Shaping a minibinder against a CarD-like protein

A tryptophan, with its broad double ring, sits on a helix at the binding site of the target, a CarD-like protein from Phascolarctobacterium.

Target sequence: MFAMGDRVVYPLHGGAIIKDIEAHIQDGETVKYYILQMLFDNMTVSVPVENAEKLGLRYIGDDETLAIIQNTLHEVPDVQTVKAISWNRRFQLYMQKIKSGSVAEVARIFKILTILERRKKISVGERRLLHSTKQILQSEIMLIKDVDAEKAGNWLERCCN

Starting minibinder, 82 residues: HRLRDPAMEIAEQLAAVVEEHYAEAENLEIRISAEVDEEEGEATGTLTVFLDGREINEVTFFYFDGDDVDEIVDDLKFFAVR

In silico complex, binder last:
């Protein structure tokens, strides 16, 4: 159970702070929602409490998480193996991994898409996923290190080089 | 429409796979849609599955002109019923 003020990561969306827990009545039943204040886009997101774990909602990490991100971004992905899988299948696999809440998988996907973008034009879907994975990583770094978006982005970029 | 129609056909075939998989369910709802990006020559399709009023799965897929609809359906059918 998360509490108000908790710093969390919501898969697909990134780092957030729990602002409130609200109760709503749906079909005669009380349903509770976490109200997340996202770090980017200045918006709130409602996540059903009963589904939060299934949806991959988790606490932010710590220095070990930062080390995992750094080490993962230093890996050289096998781009040949990536290209052997159709884009439709790759997209489904990436979405599964991001929803799992694994920071290492998000970083790996971010690295792969960054390399692909540097080598050639990528599709709209690939660009959206590149942006999403970057935002997820950057926002979590901001929360762990207590730094702004610029400093978090610079840290992330240094890890990719 | 040369992009939208094949994308909707993929979504409809995936929906049929989902319906067969959950044939005994009483409260299955499937929503499908497709959007076209004319500049990129691409359609983006979405299939969303609800069971008992709750979203249990969502599949987003892409169709480019000349793609094989049956091949895309075959690629995605396992993901549609996860």
């Amino acid at each position: 159970m998360f509490a108000m003020g908790d710093r969390v990561v919501y898969p697909l969306h990134g780092g957030a702070i729990i602002k409130d827990i609200e109760a709503h009545i749906q079909d005669g039943e009380t349903v509770k929602y976490y109200i997340l204040q996202m770090l980017f886009d200045n918006m709130t997101v409602s996540v059903p409490v009963e589904n939060a774990e299934k949806l991959g909602l988790r606490y932010i990490g710590d220095d070990e998480t930062l080390a995992i991100i750094q080490n993962t971004l230093h890996e050289v992905p096998d781009v040949q193996t990536v290209k052997a899988i159709s884009w439709n299948r790759r997209f489904q696999l990436y979405m599964q991994k991001i929803k799992s809440g694994s920071v290492a998988e998000v970083a790996r996907i971010f690295k792969i898409l960054t390399i692909l973008e540097r080598r050639k034009k990528i599709s709209v879907g690939e660009r959206r996923l590149l942006h999403s994975t970057k935002q997820i990583l950057q926002s979590e770094i901001m929360l762990i290190k207590d730094v702004d978006a610029e400093k978090a982005g610079n840290w992330l970029e240094r890890c990719c080089n | 429409h040369r992009l939208r129609d094949p994308a909707m056909e993929i979504a409809e075939q995936l929906a049929a796979v989902v319906e067969e998989h959950y044939a005994e369910a009483e409260n299955l709802e499937i929503r499908i849609s497709a959007e076209v990006d004319e500049e990129e020559g691409e359609a983006t399709g979405t299939l969303t599955v609800f069971l008992d009023g709750r979203e249990i799965n969502e599949v987003t897929f892409f169709y480019f002109d000349g793609d094989d609809v049956d091949e895309i359906v075959d690629d995605l059918k396992f993901f549609a019923v996860r």

All complexes here are modeled, and all binding outcomes are predicted from them rather than measured. Each design mutates the running best, initially the starting minibinder, and is compared with it.

What does F78E do in the binder's second helix, where Phe78 has no steady contact with the target?

Prediction: Computed binding goes up, and F78E is carried forward. Glu78 forms a salt bridge with target Arg89, which binder Phe79 now also leans against. Pairing opposite charges is the likely benefit.

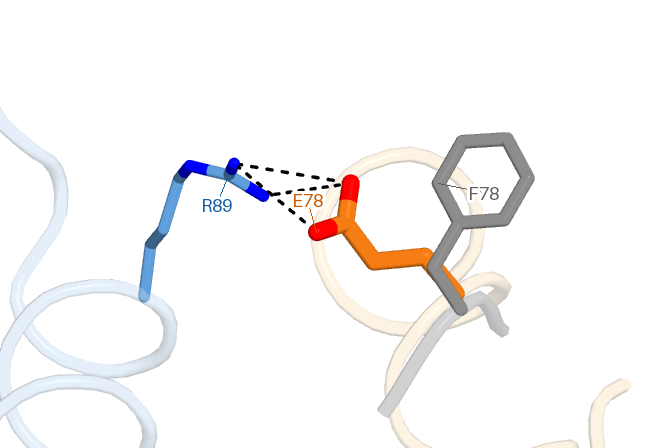
F78E beside target Arg89, with the old side chain gray, the new one orange and target residues blue. The close-ups each come from a single predicted structure, whose polar contacts are dashed; the text follows the consensus of the predictions, so the two can differ.

What follows from F61P in the third strand, where Phe61 only grazes target Asn88?

Prediction: This design is expected to be a far weaker binder, and no reliable complex emerges. Proline restricts the backbone and lacks an amide hydrogen, so it probably distorts the strand.

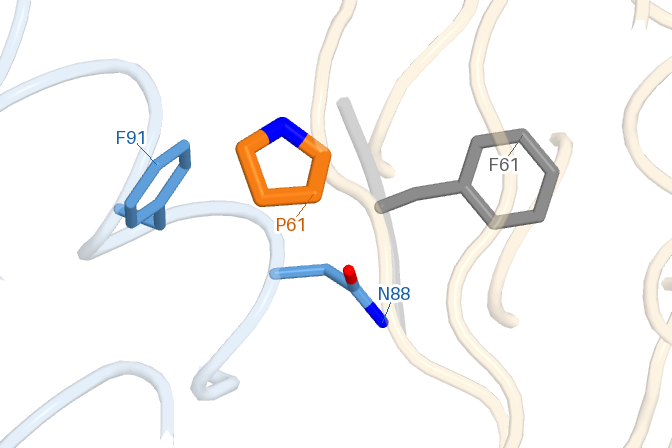
F61P overlaid on the earlier pose, with target Asn88 and Phe91.

How do E40W, F62V and F79T fare together? Loop residue Glu40 touches target Val124 and pairs with Arg127. Third-strand Phe62 rests against target Trp87, Phe91 and Gly125, with a backbone hydrogen bond to Asn88. Second-helix Phe79 covers target Arg89, Gln92 and Leu93.

Prediction: Computed binding goes down sharply, leaving no dependable pose. Lost aromatic packing is a plausible cause, though this design cannot separate the mutations.

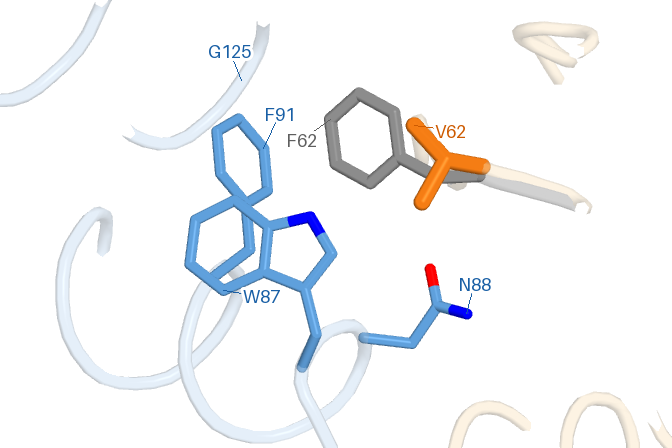
F62V overlaid on the earlier pose, with target Trp87, Asn88, Phe91 and Gly125.

What about F79T alone, replacing the ring that lies against target Arg89, Gln92 and Leu93?

Prediction: A much weaker binder is expected, with no trustworthy placement on the target. Threonine is probably too short to cover this patch.

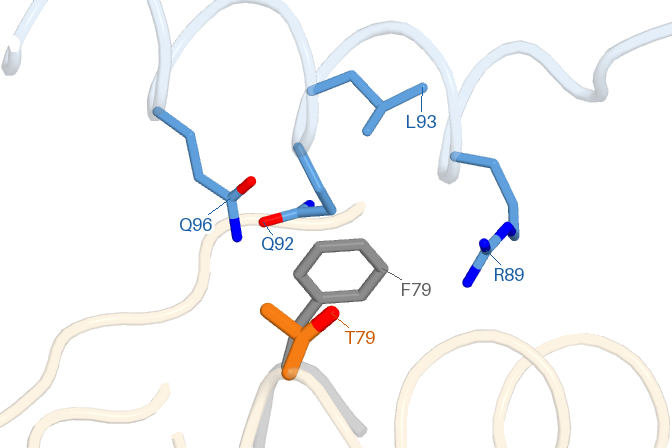
F79T with target Arg89, Gln92, Leu93 and Gln96.

How does F79E fare against the same target residues?

Prediction: Computed binding again falls steeply, and the pose is uncertain. Although target Arg89 is nearby, a negative charge apparently cannot substitute for the ring's broad nonpolar face.

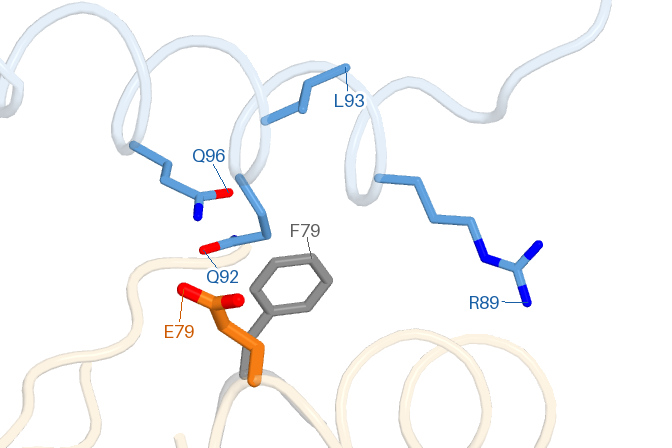
F79E with target Arg89, Gln92, Leu93 and Gln96.

What happens with D37V, T60Y and L76Y? First-strand Asp37 brushes target Val124. Third-strand Thr60 touches target Phe91 and has a backbone hydrogen bond to Gln92, while second-helix Leu76 sits against target Asn88 and Gln92.

Prediction: The design is expected to bind far more weakly and finds no convincing pose. The bulky tyrosines may crowd the interface, but no mutation can be singled out.

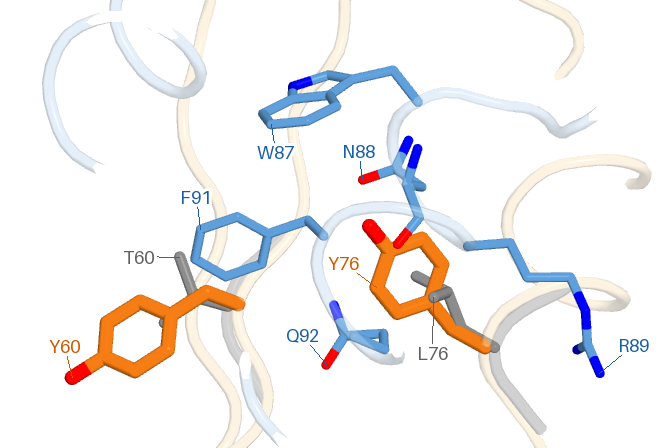
L76Y and T60Y overlaid on the earlier pose, with target Trp87, Asn88, Arg89, Phe91 and Gln92.

What does F64Y do in a binder loop, where Phe64 lightly touches target Ser123?

Prediction: A stronger binder is expected, and F64Y joins F78E in the running best. Tyr64 settles against Ser123 and hydrogen bonds to the backbone of target Gly125, while binder Glu42 gains a salt bridge with target Arg128. The added hydroxyl may help anchor the loop.

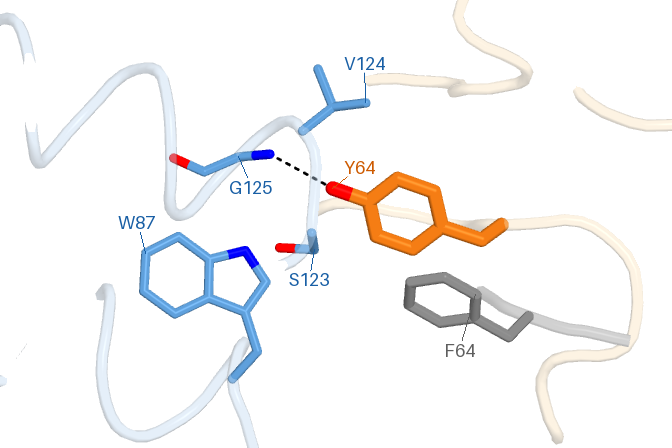
F64Y with target Trp87, Ser123, Val124 and Gly125.

What comes of D75M in the second helix? Asp75 hydrogen bonds to target Ser86 and meets Arg89 through both packing and a backbone hydrogen bond.

Prediction: Computed binding goes down a long way. Met75 lies against target Asn88 and Arg89, but the hydrogen bonds disappear and binder Leu76 loses contact with Asn88. Nonpolar packing seems a poor exchange at this polar spot.

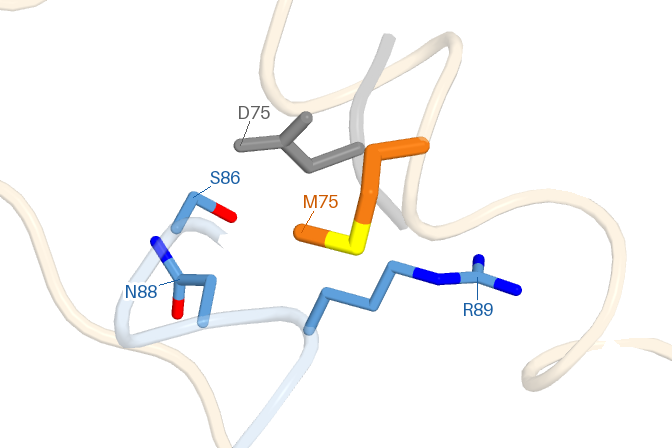
D75M with target Ser86, Asn88 and Arg89.

How do V59L, T60I and Y64K fare? Third-strand Val59 grazes target Gln92, Thr60 meets target Phe91 and Gln92, and Tyr64 contacts target Ser123 and Gly125.

Prediction: Computed binding is about unchanged, so the running best stays. Leu59 packs against Gln92, Ile60 keeps threonine's contacts, and Lys64 has no steady partner. Binder Glu42 trades its bridge to target Arg128 for contact with Val124, binder Glu40 pairs with target Lys121, and binder Phe62 reaches target Gly125. Gains and losses may cancel.

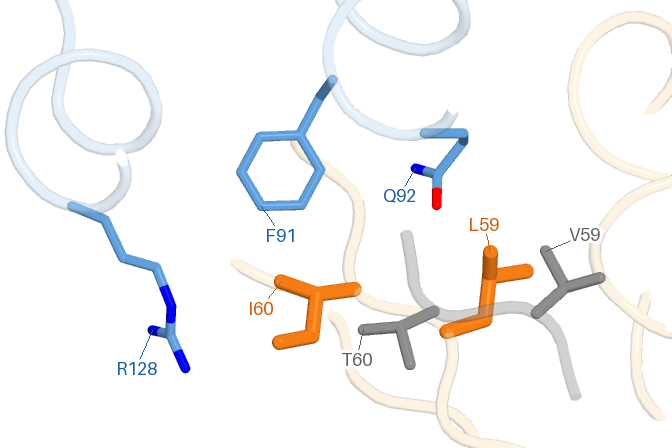
T60I and V59L with target Phe91, Gln92 and Arg128.

What does F61A do, removing a ring that only skims target Asn88?

Prediction: The design is expected to bind about equally well and is not kept. Ala61 still skims Asn88, and binder Asp37 gains a salt bridge with target Arg128. The ring appears dispensable, which suggests that proline's effect here comes from the backbone.

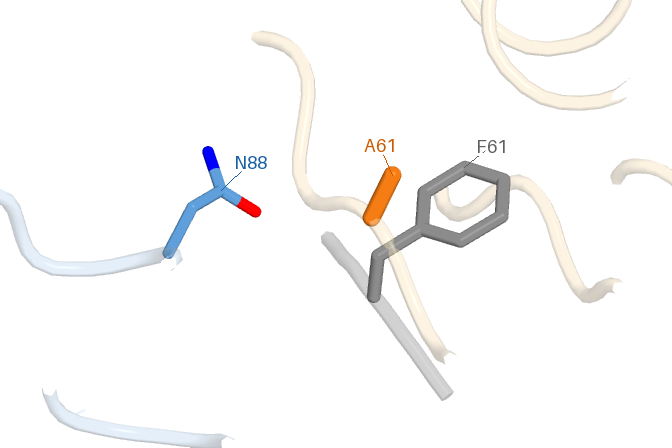
F61A beside target Asn88.

What about F62I, where Phe62 lies against target Trp87 and Phe91 and makes a backbone hydrogen bond to Asn88?

Prediction: Computed binding drops steeply, with no reliable complex. Isoleucine is also hydrophobic, so the target's aromatic pair probably needs the reach and flat shape of a ring.

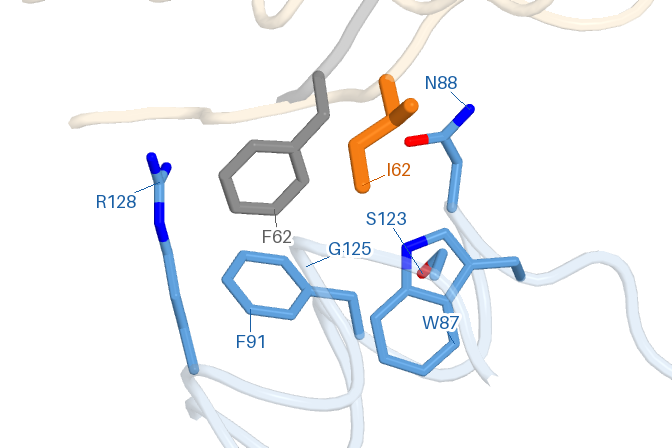
F62I with target Trp87, Asn88, Phe91, Ser123, Gly125 and Arg128.

What results from F61N, L76K and F79L? Phe61 brushes target Asn88, Leu76 touches target Asn88 and Gln92, and Phe79 covers target Arg89, Gln92 and Leu93.

Prediction: A far weaker binder is expected, and its placement is unresolved. Putting a charge at one packing position while shrinking another may unseat the second helix, though the individual effects are unknown.

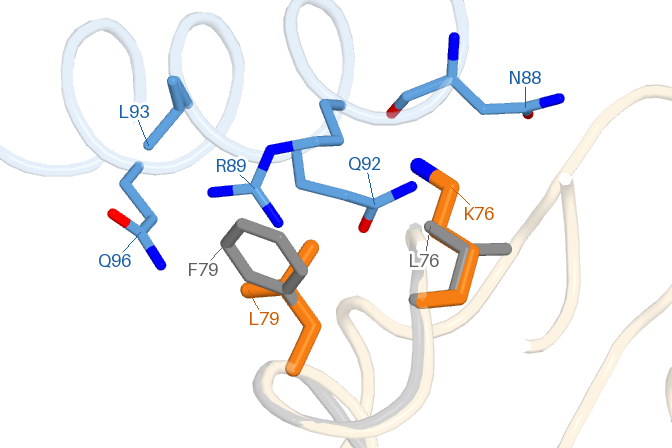
F79L and L76K overlaid on the earlier pose, with target Asn88, Arg89, Gln92, Leu93 and Gln96.

How do T44Y, F61Y and D75S fare? Second-strand Thr44 grazes target Arg128, Phe61 grazes target Asn88, and Asp75 bonds to target Ser86 and Arg89.

Prediction: Computed binding goes down greatly. Tyr44 has no steady contact, Tyr61 only brushes target Asn88 and Gln92, and Ser75 scarcely reaches target Ser86, Asn88 and Arg89. Losing Asp75 is a likely cause given D75M, but it is not isolated here.

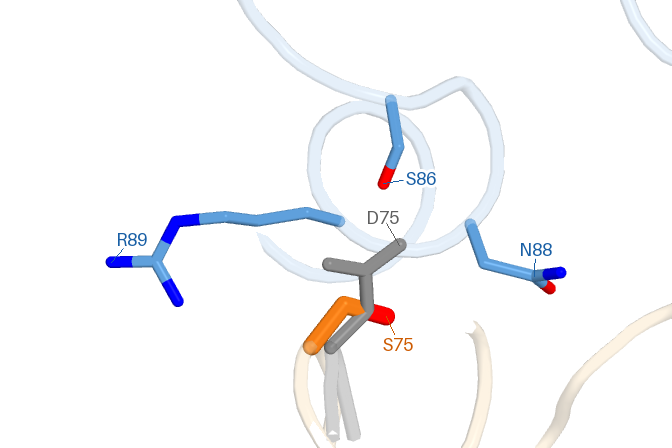
D75S with target Ser86, Asn88 and Arg89.

What happens with E55K, L76A and R82A? Third-strand Glu55 skims target Lys54, Leu76 rests against target Asn88 and Gln92, and terminal Arg82 skims target Gln96.

Prediction: This is expected to be a much weaker binder. None of the new residues holds a steady contact, and binder Asp75 loses its backbone hydrogen bond to target Arg89. Lost leucine packing and a positive charge near target Lys54 could both contribute.

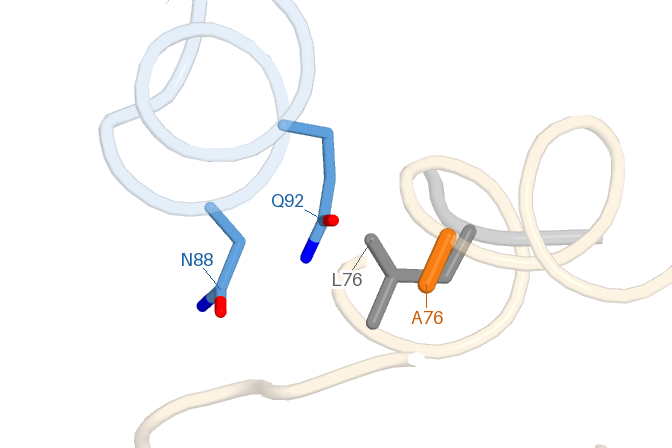
L76A with target Asn88 and Gln92.

What does E78D do, shortening the side chain that pairs with target Arg89?

Prediction: Computed binding holds about level, and Glu78 stays. Asp78 makes the same salt bridge, suggesting that charge matters more than length here.

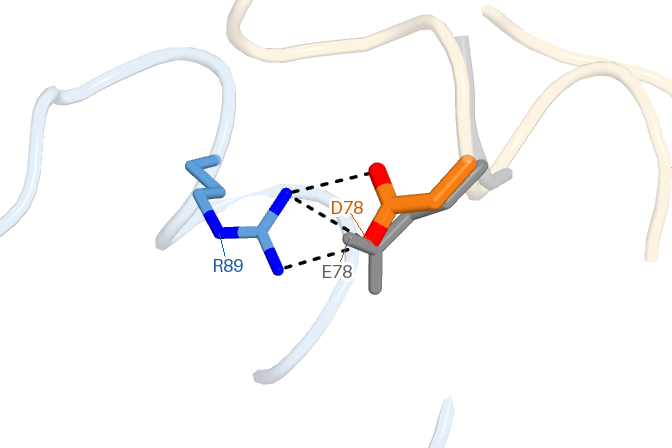
E78D beside target Arg89.

How does F79L fare alone, where Phe79 spans target Arg89, Gln92 and Leu93?

Prediction: Computed binding goes down sharply. Leu79 touches Arg89 and Gln92 but misses Leu93. Binder Leu76 also loses target Gln92, and binder Glu78 loses its salt bridge, so the ring probably helps seat its neighbors.

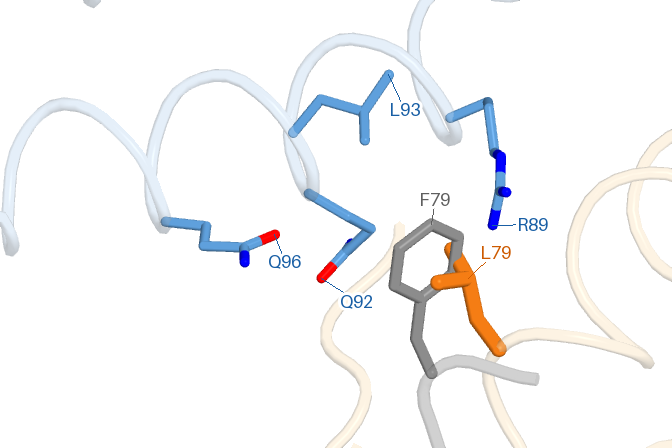
F79L with target Arg89, Gln92, Leu93 and Gln96.

What follows from T60G, F61S and Y64L? Thr60 meets target Phe91 and Gln92, Phe61 brushes target Asn88, and Tyr64 contacts target Ser123 and Gly125.

Prediction: A far weaker binder is expected. Gly60 keeps the backbone hydrogen bond to Gln92 but loses Phe91, Ser61 still brushes Asn88, and Leu64 has no steady partner. Reduced packing and a more flexible strand may share the blame.

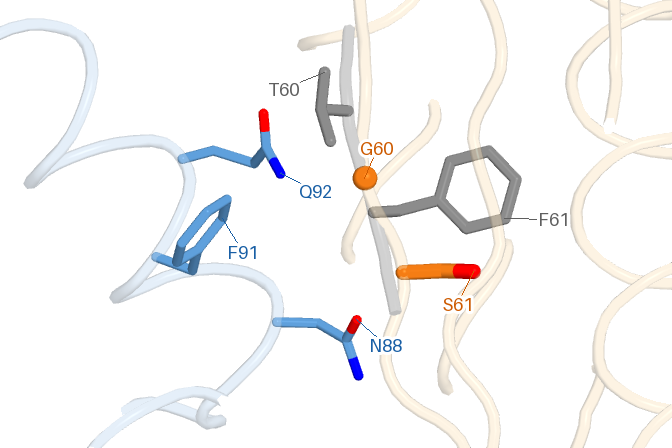
T60G and F61S with target Asn88, Phe91 and Gln92.

How do R54E, F61A and R82Q fare? The binder's third-strand Arg54 has no steady contact, Phe61 grazes target Asn88, and Arg82 grazes target Gln96.

Prediction: Computed binding goes up, and this becomes the running best. Binder Glu54 forms a salt bridge with target Lys54, Gln82 hydrogen bonds to target Gln96, and Ala61 still grazes Asn88. Binder Asp37 also pairs with target Arg128. F61A alone yields that pairing with little change in outcome, so the gain probably involves R54E, R82Q or both.

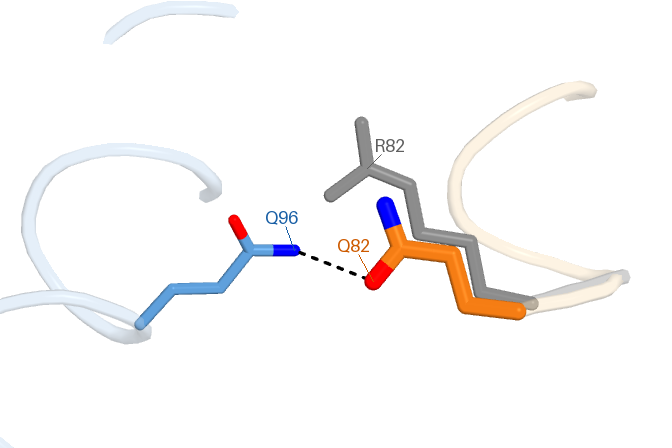
R82Q beside target Gln96.

The overall best design carries R54E, F61A, F64Y, F78E and R82Q, and is expected to be a far stronger binder than the start, with a confidently modeled interface.

Final sequence: HRLRDPAMEIAEQLAAVVEEHYAEAENLEIRISAEVDEEEGEATGTLTVFLDGEEINEVTAFYYDGDDVDEIVDDLKEFAVQ

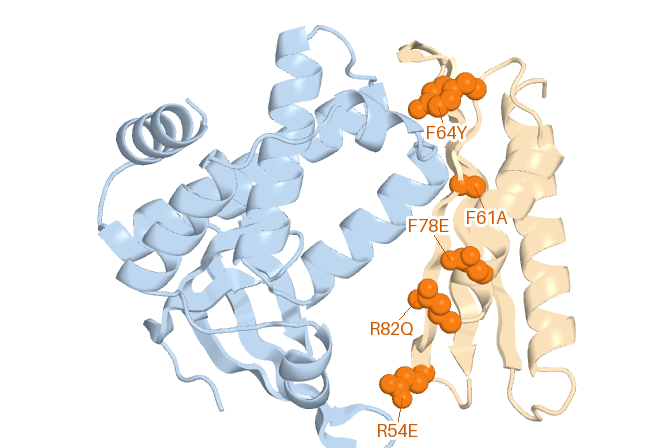
The whole final complex, with the target pale blue, the binder pale orange and side chains that differ from the start as orange spheres.

Against this target, the predictions favor phenylalanine at binder position 62, facing target Trp87 and Phe91, and at 79, facing target Arg89, Gln92, Leu93 and Gln96. They also favor Asp75 for hydrogen bonding at target Ser86 and Arg89. Combined mutations give less direct support for Leu76 against target Asn88 and Gln92, and for threonine or isoleucine at 60 against target Phe91.

Around this core, the predictions favor acidic side chains opposite the target's positive charges, most clearly glutamate or aspartate at 78 for target Arg89. The best design also offers Glu54 to target Lys54, Asp37 and Glu42 to target Arg128, and neutral Gln82 to target Gln96. Tyrosine is favored over phenylalanine at 64, although its contacts are not among the steady ones in the final model.

The predictions argue against replacing the rings at 62 and 79, even with hydrophobic isoleucine or leucine, and against giving up Asp75. Position 61 can be as small as alanine, but proline is best kept out of this strand, whose backbone hydrogen bonds to target Asn88 and Gln92.